Side chains at a nanobody's interface with a DUF424 protein

The starting design is a nanobody that lays its CDR2 and CDR3 loops against strands and neighbouring loops of its target, a DUF424 domain-containing protein from unclassified Candidatus Micrarchaeota. All structures and binding effects here are computed predictions, not laboratory measurements.

Starting design: EVQLVESGGGLVQAGGSLRLSCAASGFFSSIMQFDWYRQAPGKQRVVVASITIDGDTAYSNSVKGRFTISRDNAKNTVYLQMNSLKPEDTAVYYCAAITLTPTFEAVRYWGQGTQVTVSS

Target: MFCRVHERFEADGSVTRVAAVCDAKLLGKKFESGGRVLDLKVHRSFYEGKRASAKEVLELLGGCKSANLVGEKAVACGKKAFGRAPSYKIKGVPVLLVFKA

This is the structural model for those sequences.
């Protein structure tokens, strides 16, 4: 997997750490289904920081308030780190968006 | 921007039912997920139910089997059917929506909240 951490400024002036995680085989590809688009060619840099194992991703997710996870391996890590959370698919590719309260 | 308006809160006796609604309006492409949160007095706000654009759902253990989340994608509206209500369900209930920016960043919007009070 590839992962990257982003910082998002909240309306209250706080900073939220956002984990972006993607299965390595999906980067550089585009998926479209039902008017939904997942363009991992255009958005490659959002996910492609460093290569990480499942263990490394789980450690990263423990330090983040939110996550954007793409692919079967990435989503499985997210569900393990954040408990049962619902996901959706674009052209059979699972996507998990997590926001802690 | 997305605006969320909750309705359907009120006072109900234990064992009763309520149905909450939350309508989304404004400028957005698609709402990828709706969540219902609740906040009891002096407690942290916690998620109780979630539903994605695909209709996949998740529930907290405290409400599983009693609450049902559903959505109408054509109306951009989420519902929470609350059955077998208990005094412990007394809280302000908040709707939240997750959208994507053109740069594929997730943004969460909040409603104003609606009070649910369950009397014994």
């Amino acid at each position: 997997m590839f992962c990257r951490v982003h910082e998002r400024f909240e309306a209250d002036g706080s900073v939220t750490r956002v984990a972006a995680v993607c299965d390595a085989k999906l980067l550089g590809k585009k998926f479209e289904s039902g008017g939904r688009v997942l363009d991992l060619k255009v958005h490659r840099s959002f996910y492609e920081g460093k290569r990480a194992s499942a263990k490394e991703v789980l450690e990263l997710l423990g330090g983040c308030k939110s996550a954007n996870l793409v692919g079967e391996k990435a989503v499985a890590c997210g569900k393990k780190a954040f408990g049962r959370a619902p996901s959706y698919k674009i052209k059979g590719v699972p996507v998990l968006l997590v926001f802690k309260a | 921007e997305v605006q969320l308006v909750e309705s359907g809160g009120g006072l109900v006796q234990a064992g009763g039912s309520l149905r909450l609604s939350c309508a989304a309006s404004g400028f957005f492409s698609s709402i990828m997920q709706f969540d219902w949160y609740r906040q009891a007095p002096g407690k942290q706000r916690v998620v109780v139910a979630s539903i994605t654009i695909d209709g996949d759902t998740a529930y907290s253990n405290s409400v599983k089997g009693r609450f049902t989340i559903s959505r109408d994608n054509a109306k951009n509206t989420v519902y929470l059917q609350m059955n077998s209500l208990k005094p412990e369900d007394t809280a302000v209930y908040y709707c939240a929506a997750i959208t994507l920016t053109p740069t594929f960043e997730a943004v969460r919007y909040w409603g104003q909240g609606t009070q649910v009070t369950v009397s014994s």

Residues are numbered sequentially along each chain, not by an antibody scheme. CDR2 covers the target's stretch from R84 to K89. CDR3 lies across target L97 and F99 and reaches the helical residues F46 and Y47. From CDR1, binder M32 meets target Y88 and L97. Each design below changes one binder residue in the parent sequence, meaning the best design so far.

Problem: Binder R108 rests against target F99 and hydrogen bonds to the backbone of K100. What does R108Q do?

Solution: Predicted affinity falls sharply, and no reliable bound arrangement emerges. Glutamine can form hydrogen bonds, but it is shorter and uncharged, so it may be unable to serve both contacts.

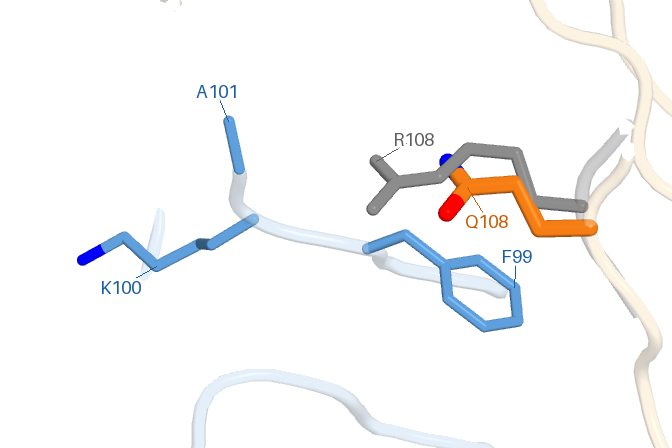
R108Q, with the old side chain in gray, the new one in orange, and target F99, K100 and A101 in blue. The close-ups each come from a single predicted structure, whose polar contacts are dashed; some don't hold up in repeat predictions, and the text doesn't count them.

Problem: Binder S50 sits against target P86. How does the more hydrophobic S50V fare?

Solution: This design is predicted to bind far worse, and its position on the target is uncertain. Valine branches right beside the backbone, which may crowd a spot that serine fits.

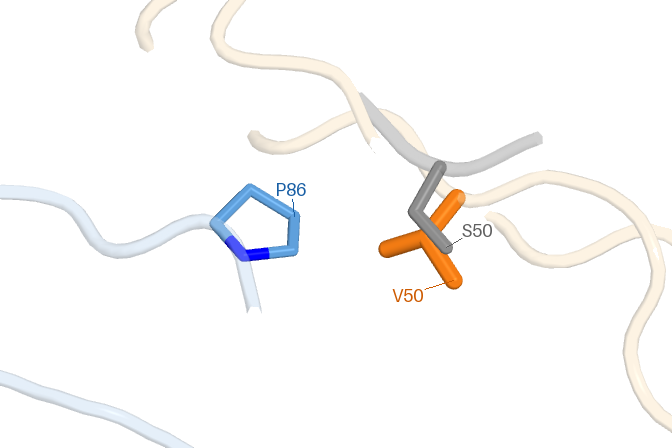
S50V beside target P86.

Problem: Binder V107 only grazes target F99. What follows when V107R puts a charge here?

Solution: Predicted affinity hardly moves, so valine stays. The arginine lies near target R8, another positive charge, but the position is probably too peripheral for that to matter much.

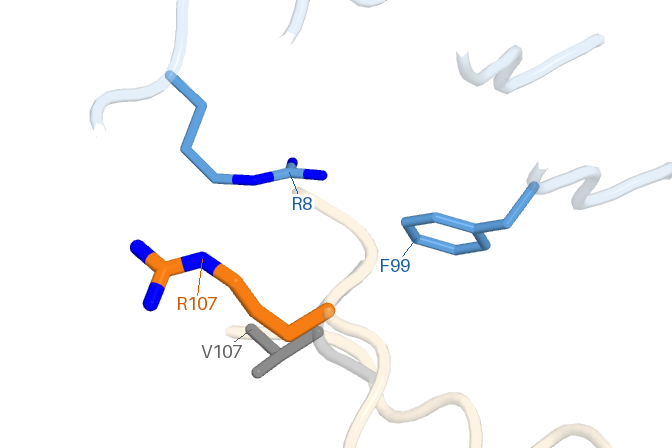
V107R with target R8 and F99.

Problem: Binder A106 nestles against target L97 and F99. What comes of enlarging it with A106V?

Solution: The result is expected to be a much weaker binder, with no dependable placement. Valine's two methyl groups may point where there is little room, or disturb the shape of the loop.

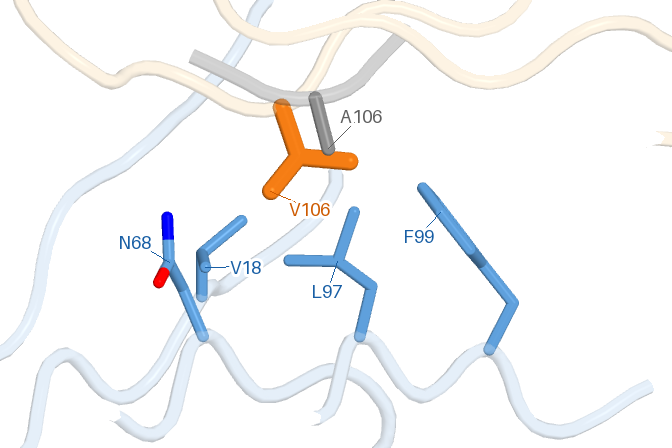
A106V among target V18, N68, L97 and F99.

Problem: R108Y offers an aromatic ring where the binder's arginine meets target F99 and the K100 backbone. How does the ring compare?

Solution: Predicted affinity drops steeply, and the complex cannot be modelled with confidence. Taken with glutamine, this suggests that arginine's combination of reach and a charged, hydrogen-bonding tip matters here.

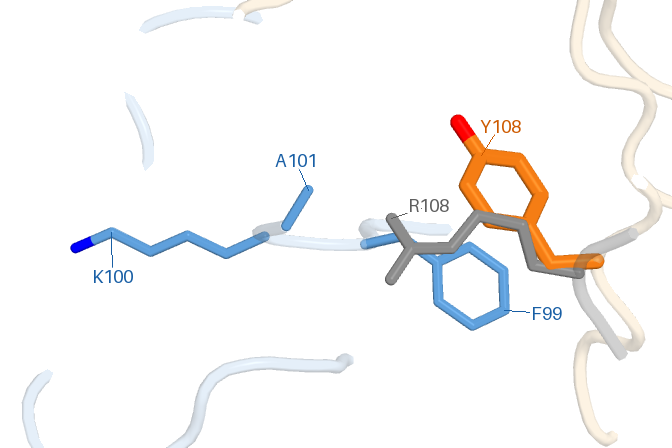
R108Y near target F99, K100 and A101.

Problem: Binder D56 touches target P86 and hydrogen bonds to the backbone of S87. What happens when D56R reverses its charge?

Solution: The design is predicted to bind much worse and has no trustworthy bound structure. A long, positive side chain may be hard to accommodate near target R84 and K89, which are also positive.

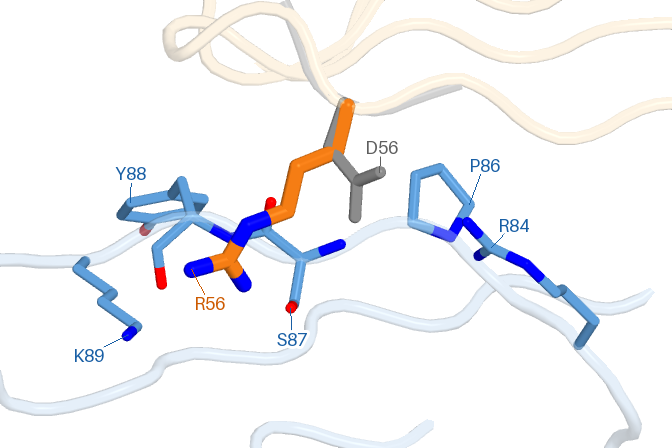
D56R laid onto the parent's pose, with target R84, P86, S87, Y88 and K89.

Problem: Binder T52 contacts target P86 and S87, with a hydrogen bond to the S87 backbone. T52V swaps its hydroxyl for a methyl. What is the net effect?

Solution: Predicted affinity rises, and T52V enters the parent sequence. Valine gives up the hydrogen bond but keeps both neighbours and adds target Y88, suggesting that this patch suits a nonpolar group of threonine's size. Elsewhere, the backbone of binder A106 gains a hydrogen bond to target R8, while binder R108 comes near the like charge of target K65. Binder D56 loses its bond to target S87, and binder A58 its contact with target R84.

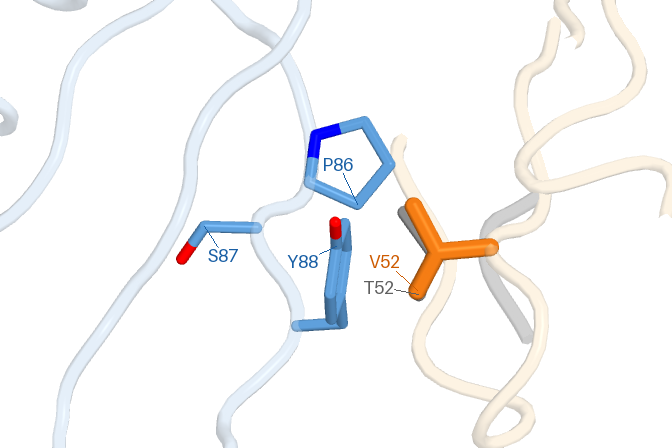
T52V against target P86, S87 and Y88.

Problem: Binder Q33 makes only glancing contact with target P86 and L97. What does the large ring system of Q33W bring?

Solution: A far weaker binder is expected, and no convincing pose is found. Tryptophan is probably too bulky for the space between the two proteins.

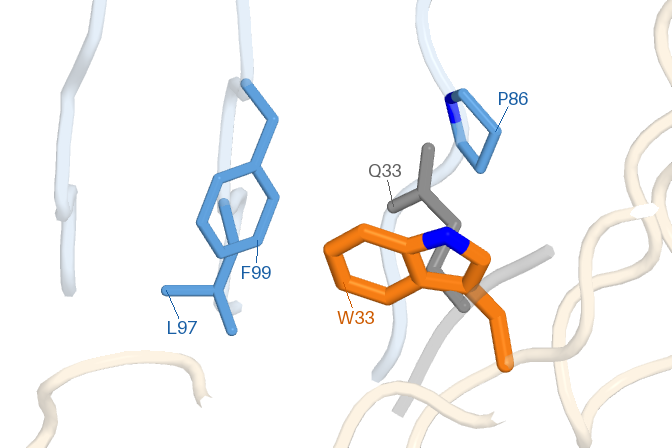
Q33W with target P86, L97 and F99.

Problem: Binder A106 now touches target L97 and F99 and bonds through its backbone to R8. How does A106P change matters?

Solution: This design is predicted to bind better and becomes the parent sequence. Proline gives up target L97 and the R8 bond, keeps F99, and gains V18 and N68, while binder F104 picks up target F46. Since valine fared badly, albeit in an earlier parent, added bulk is an unlikely explanation. Proline's ring may fit the space and steady the loop.

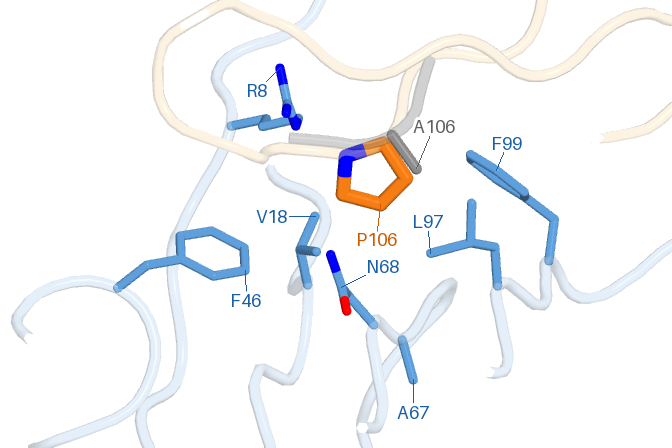
A106P among target R8, V18, N68, L97 and F99.

Problem: Binder V107 lightly brushes target R8 and F99 in this parent. Does V107K make a difference?

Solution: Predicted affinity is about the same, and the substitution is not kept. Lysine skims target F99, and binder E105 gains contact with target V18. As with arginine, the side chain here seems to contribute little.

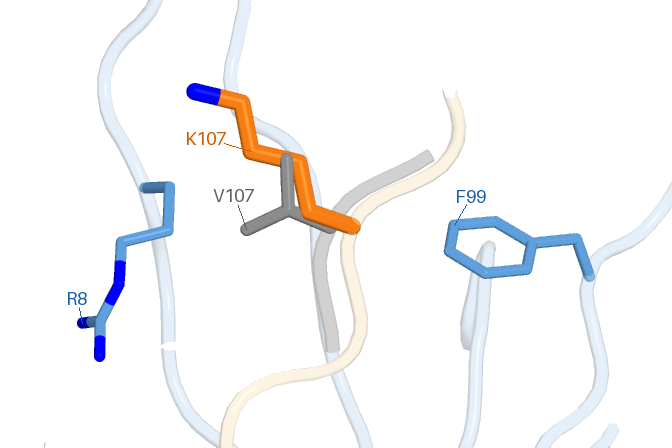
V107K beside target R8 and F99.

Problem: Binder D54 leans on target Y88 and hydrogen bonds to the backbone of K89. What happens when D54G trades the side chain for flexibility?

Solution: Predicted affinity falls a long way. Glycine makes no lasting contact with the target, and binder D56 loses touch with target P86. The aspartate probably anchors this turn of CDR2, holding its neighbours in place too.

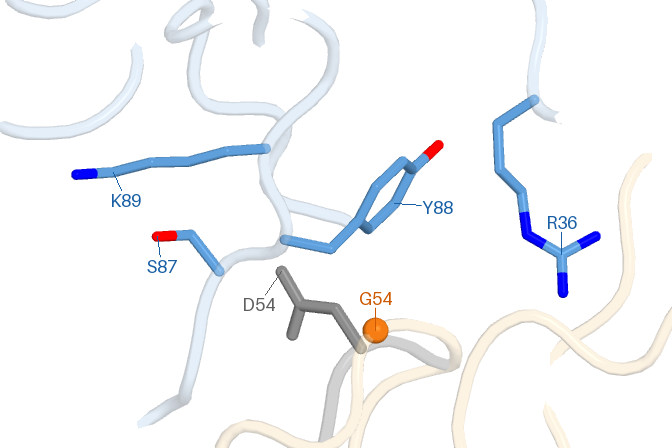
D54G with target R36, S87, Y88 and K89.

Problem: Binder V52 fits against target P86, S87 and Y88. What does one more carbon, in V52L, do?

Solution: The design is expected to be a much weaker binder. Leucine touches the same residues, and binder P106 gains target L97, but binder S50 and D56 both lose target P86, and binder Y37 loses target A101. The longer side chain may prop the surfaces apart.

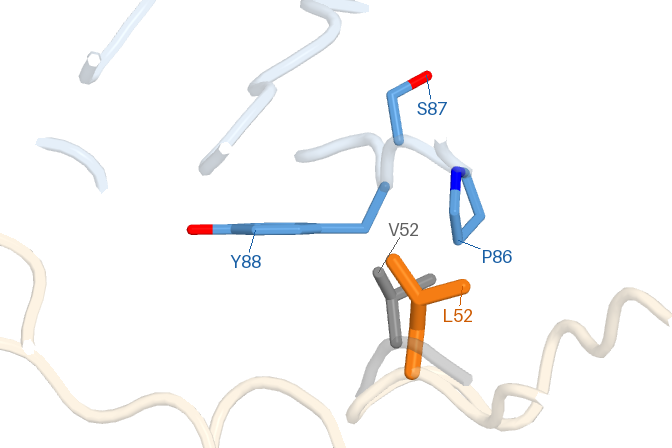
V52L against target P86, S87 and Y88.

Problem: Binder F104 sits among target L38, H43, F46 and Y47, its backbone hydrogen bonded to N68. How is the extra hydroxyl of F104Y received?

Solution: A stronger binder is predicted, and F104Y joins the parent sequence. Tyrosine loses the contact with target L38, retains the others, and hydrogen bonds to the backbone of V37 and D39. The pocket appears to offer aromatic walls for the ring and polar partners for its tip.

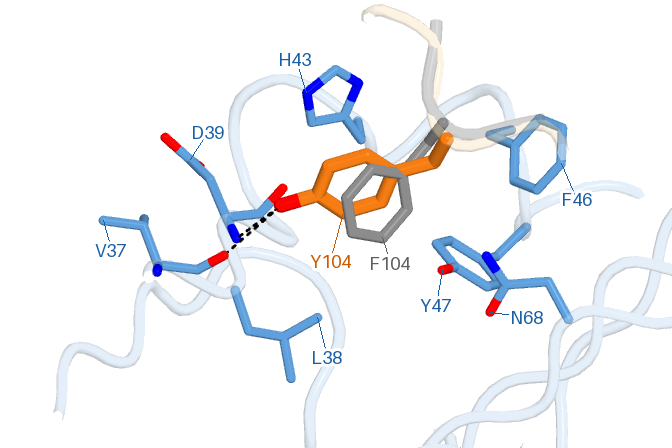
F104Y among target V37, L38, D39, H43, F46, Y47 and N68.

Problem: Binder D56 now contacts only target P86. What if D56N removes the charge while keeping the shape?

Solution: It is predicted to bind about equally well, so aspartate stays. Asparagine keeps target P86 and bonds to the S87 backbone, but binder A58 loses a contact with target R84 that this parent has, and binder K64 approaches that same positive residue. The negative charge seems dispensable, so arginine's trouble more likely lies in its size or positive charge.

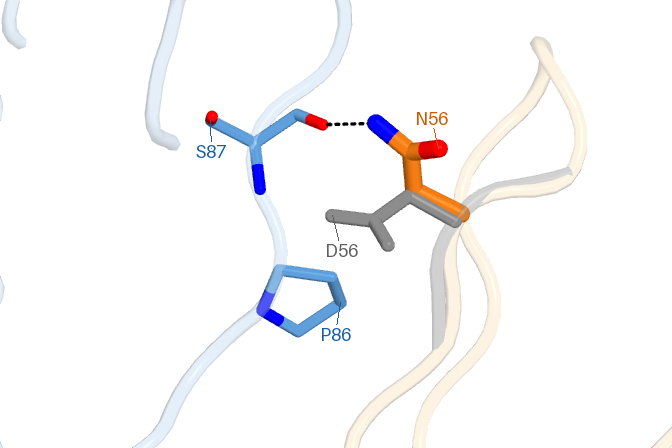
D56N beside target P86 and S87.

Problem: Q33M puts a nonpolar side chain of similar length where the binder's glutamine just reaches target P86 and L97. What is the consequence?

Solution: Predicted affinity falls, even though methionine makes fuller contact with target P86. The contacts do not explain the loss, and glutamine stays.

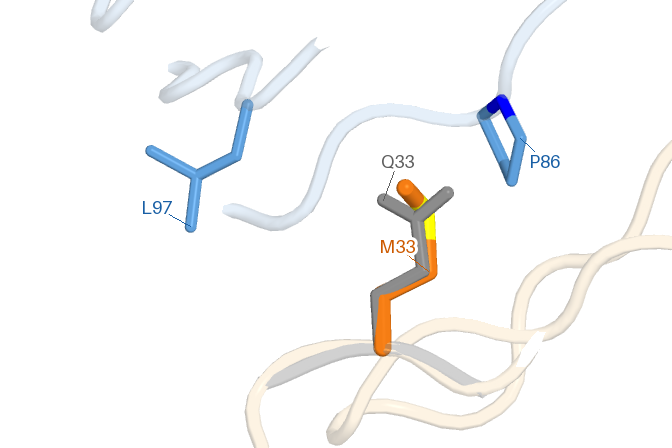
Q33M with target P86 and L97.

Problem: Binder S50 still adjoins target P86. How does the long, charged side chain of S50K fare?

Solution: Predicted affinity holds roughly level, and serine is retained. Lysine lies along target A85 and P86. Its flexible, unbranched chain may find room that valine cannot, although those two substitutions are made in different parents.

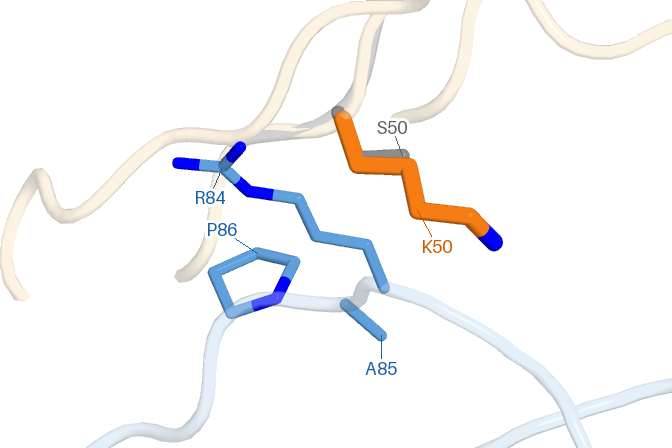
S50K near target R84, A85 and P86.

Problem: Binder E105 now touches target R8 and F46 and forms a salt bridge with R8. What does E105Y do to the balance?

Solution: The design is expected to bind about as well as the parent sequence, which is kept. Tyrosine stays against target F46 and exchanges R8 for contact and a hydrogen bond with H6, while binder P106 loses target N68. The gains and losses plausibly cancel.

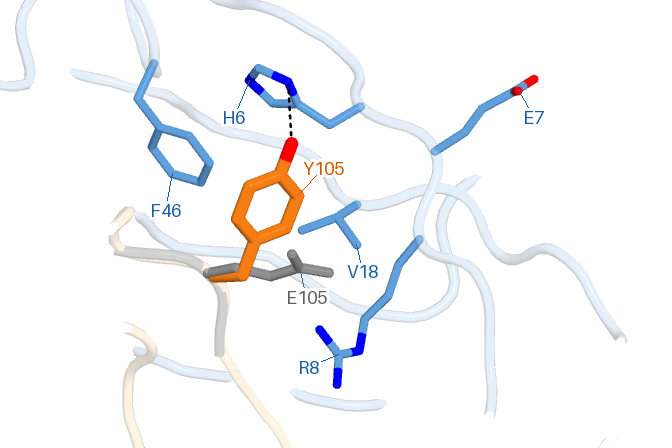
E105Y with target H6, R8, V18 and F46.

The best design of the series carries T52V, A106P and F104Y. It is predicted to bind far better than the starting design, and its interface is modelled with confidence.

Final design: EVQLVESGGGLVQAGGSLRLSCAASGFFSSIMQFDWYRQAPGKQRVVVASIVIDGDTAYSNSVKGRFTISRDNAKNTVYLQMNSLKPEDTAVYYCAAITLTPTYEPVRYWGQGTQVTVSS

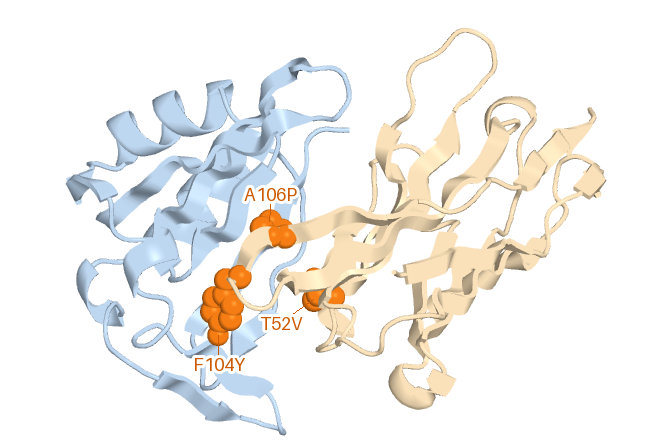
The whole final complex, with the target in pale blue, the binder in pale orange, and the side chains changed by T52V, F104Y and A106P as orange spheres.

What, then, does this target want from a binder? Along target P86 to K89, the predictions favor a compact nonpolar valine at binder position 52 and an aspartate at 54 that can bond to the target's backbone. In CDR3 they favor tyrosine at 104, whose ring and hydroxyl both find partners, proline at 106 against target V18, N68 and F99, and arginine at 108 spanning target F99 and the K100 backbone. Binder M32, I53, I98 and L100 supply further hydrophobic contact around target Y88, L97 and F99, though no substitution tests them.

The predictions tolerate lysine at binder position 50, asparagine at 56, tyrosine at 105, and lysine or arginine at 107, without clear gain. They disfavor valine at 50 or 106, leucine at 52, glycine at 54, arginine at 56, methionine or tryptophan at 33, and glutamine or tyrosine at 108. On this surface, added hydrophobic character appears to help only where its shape fits.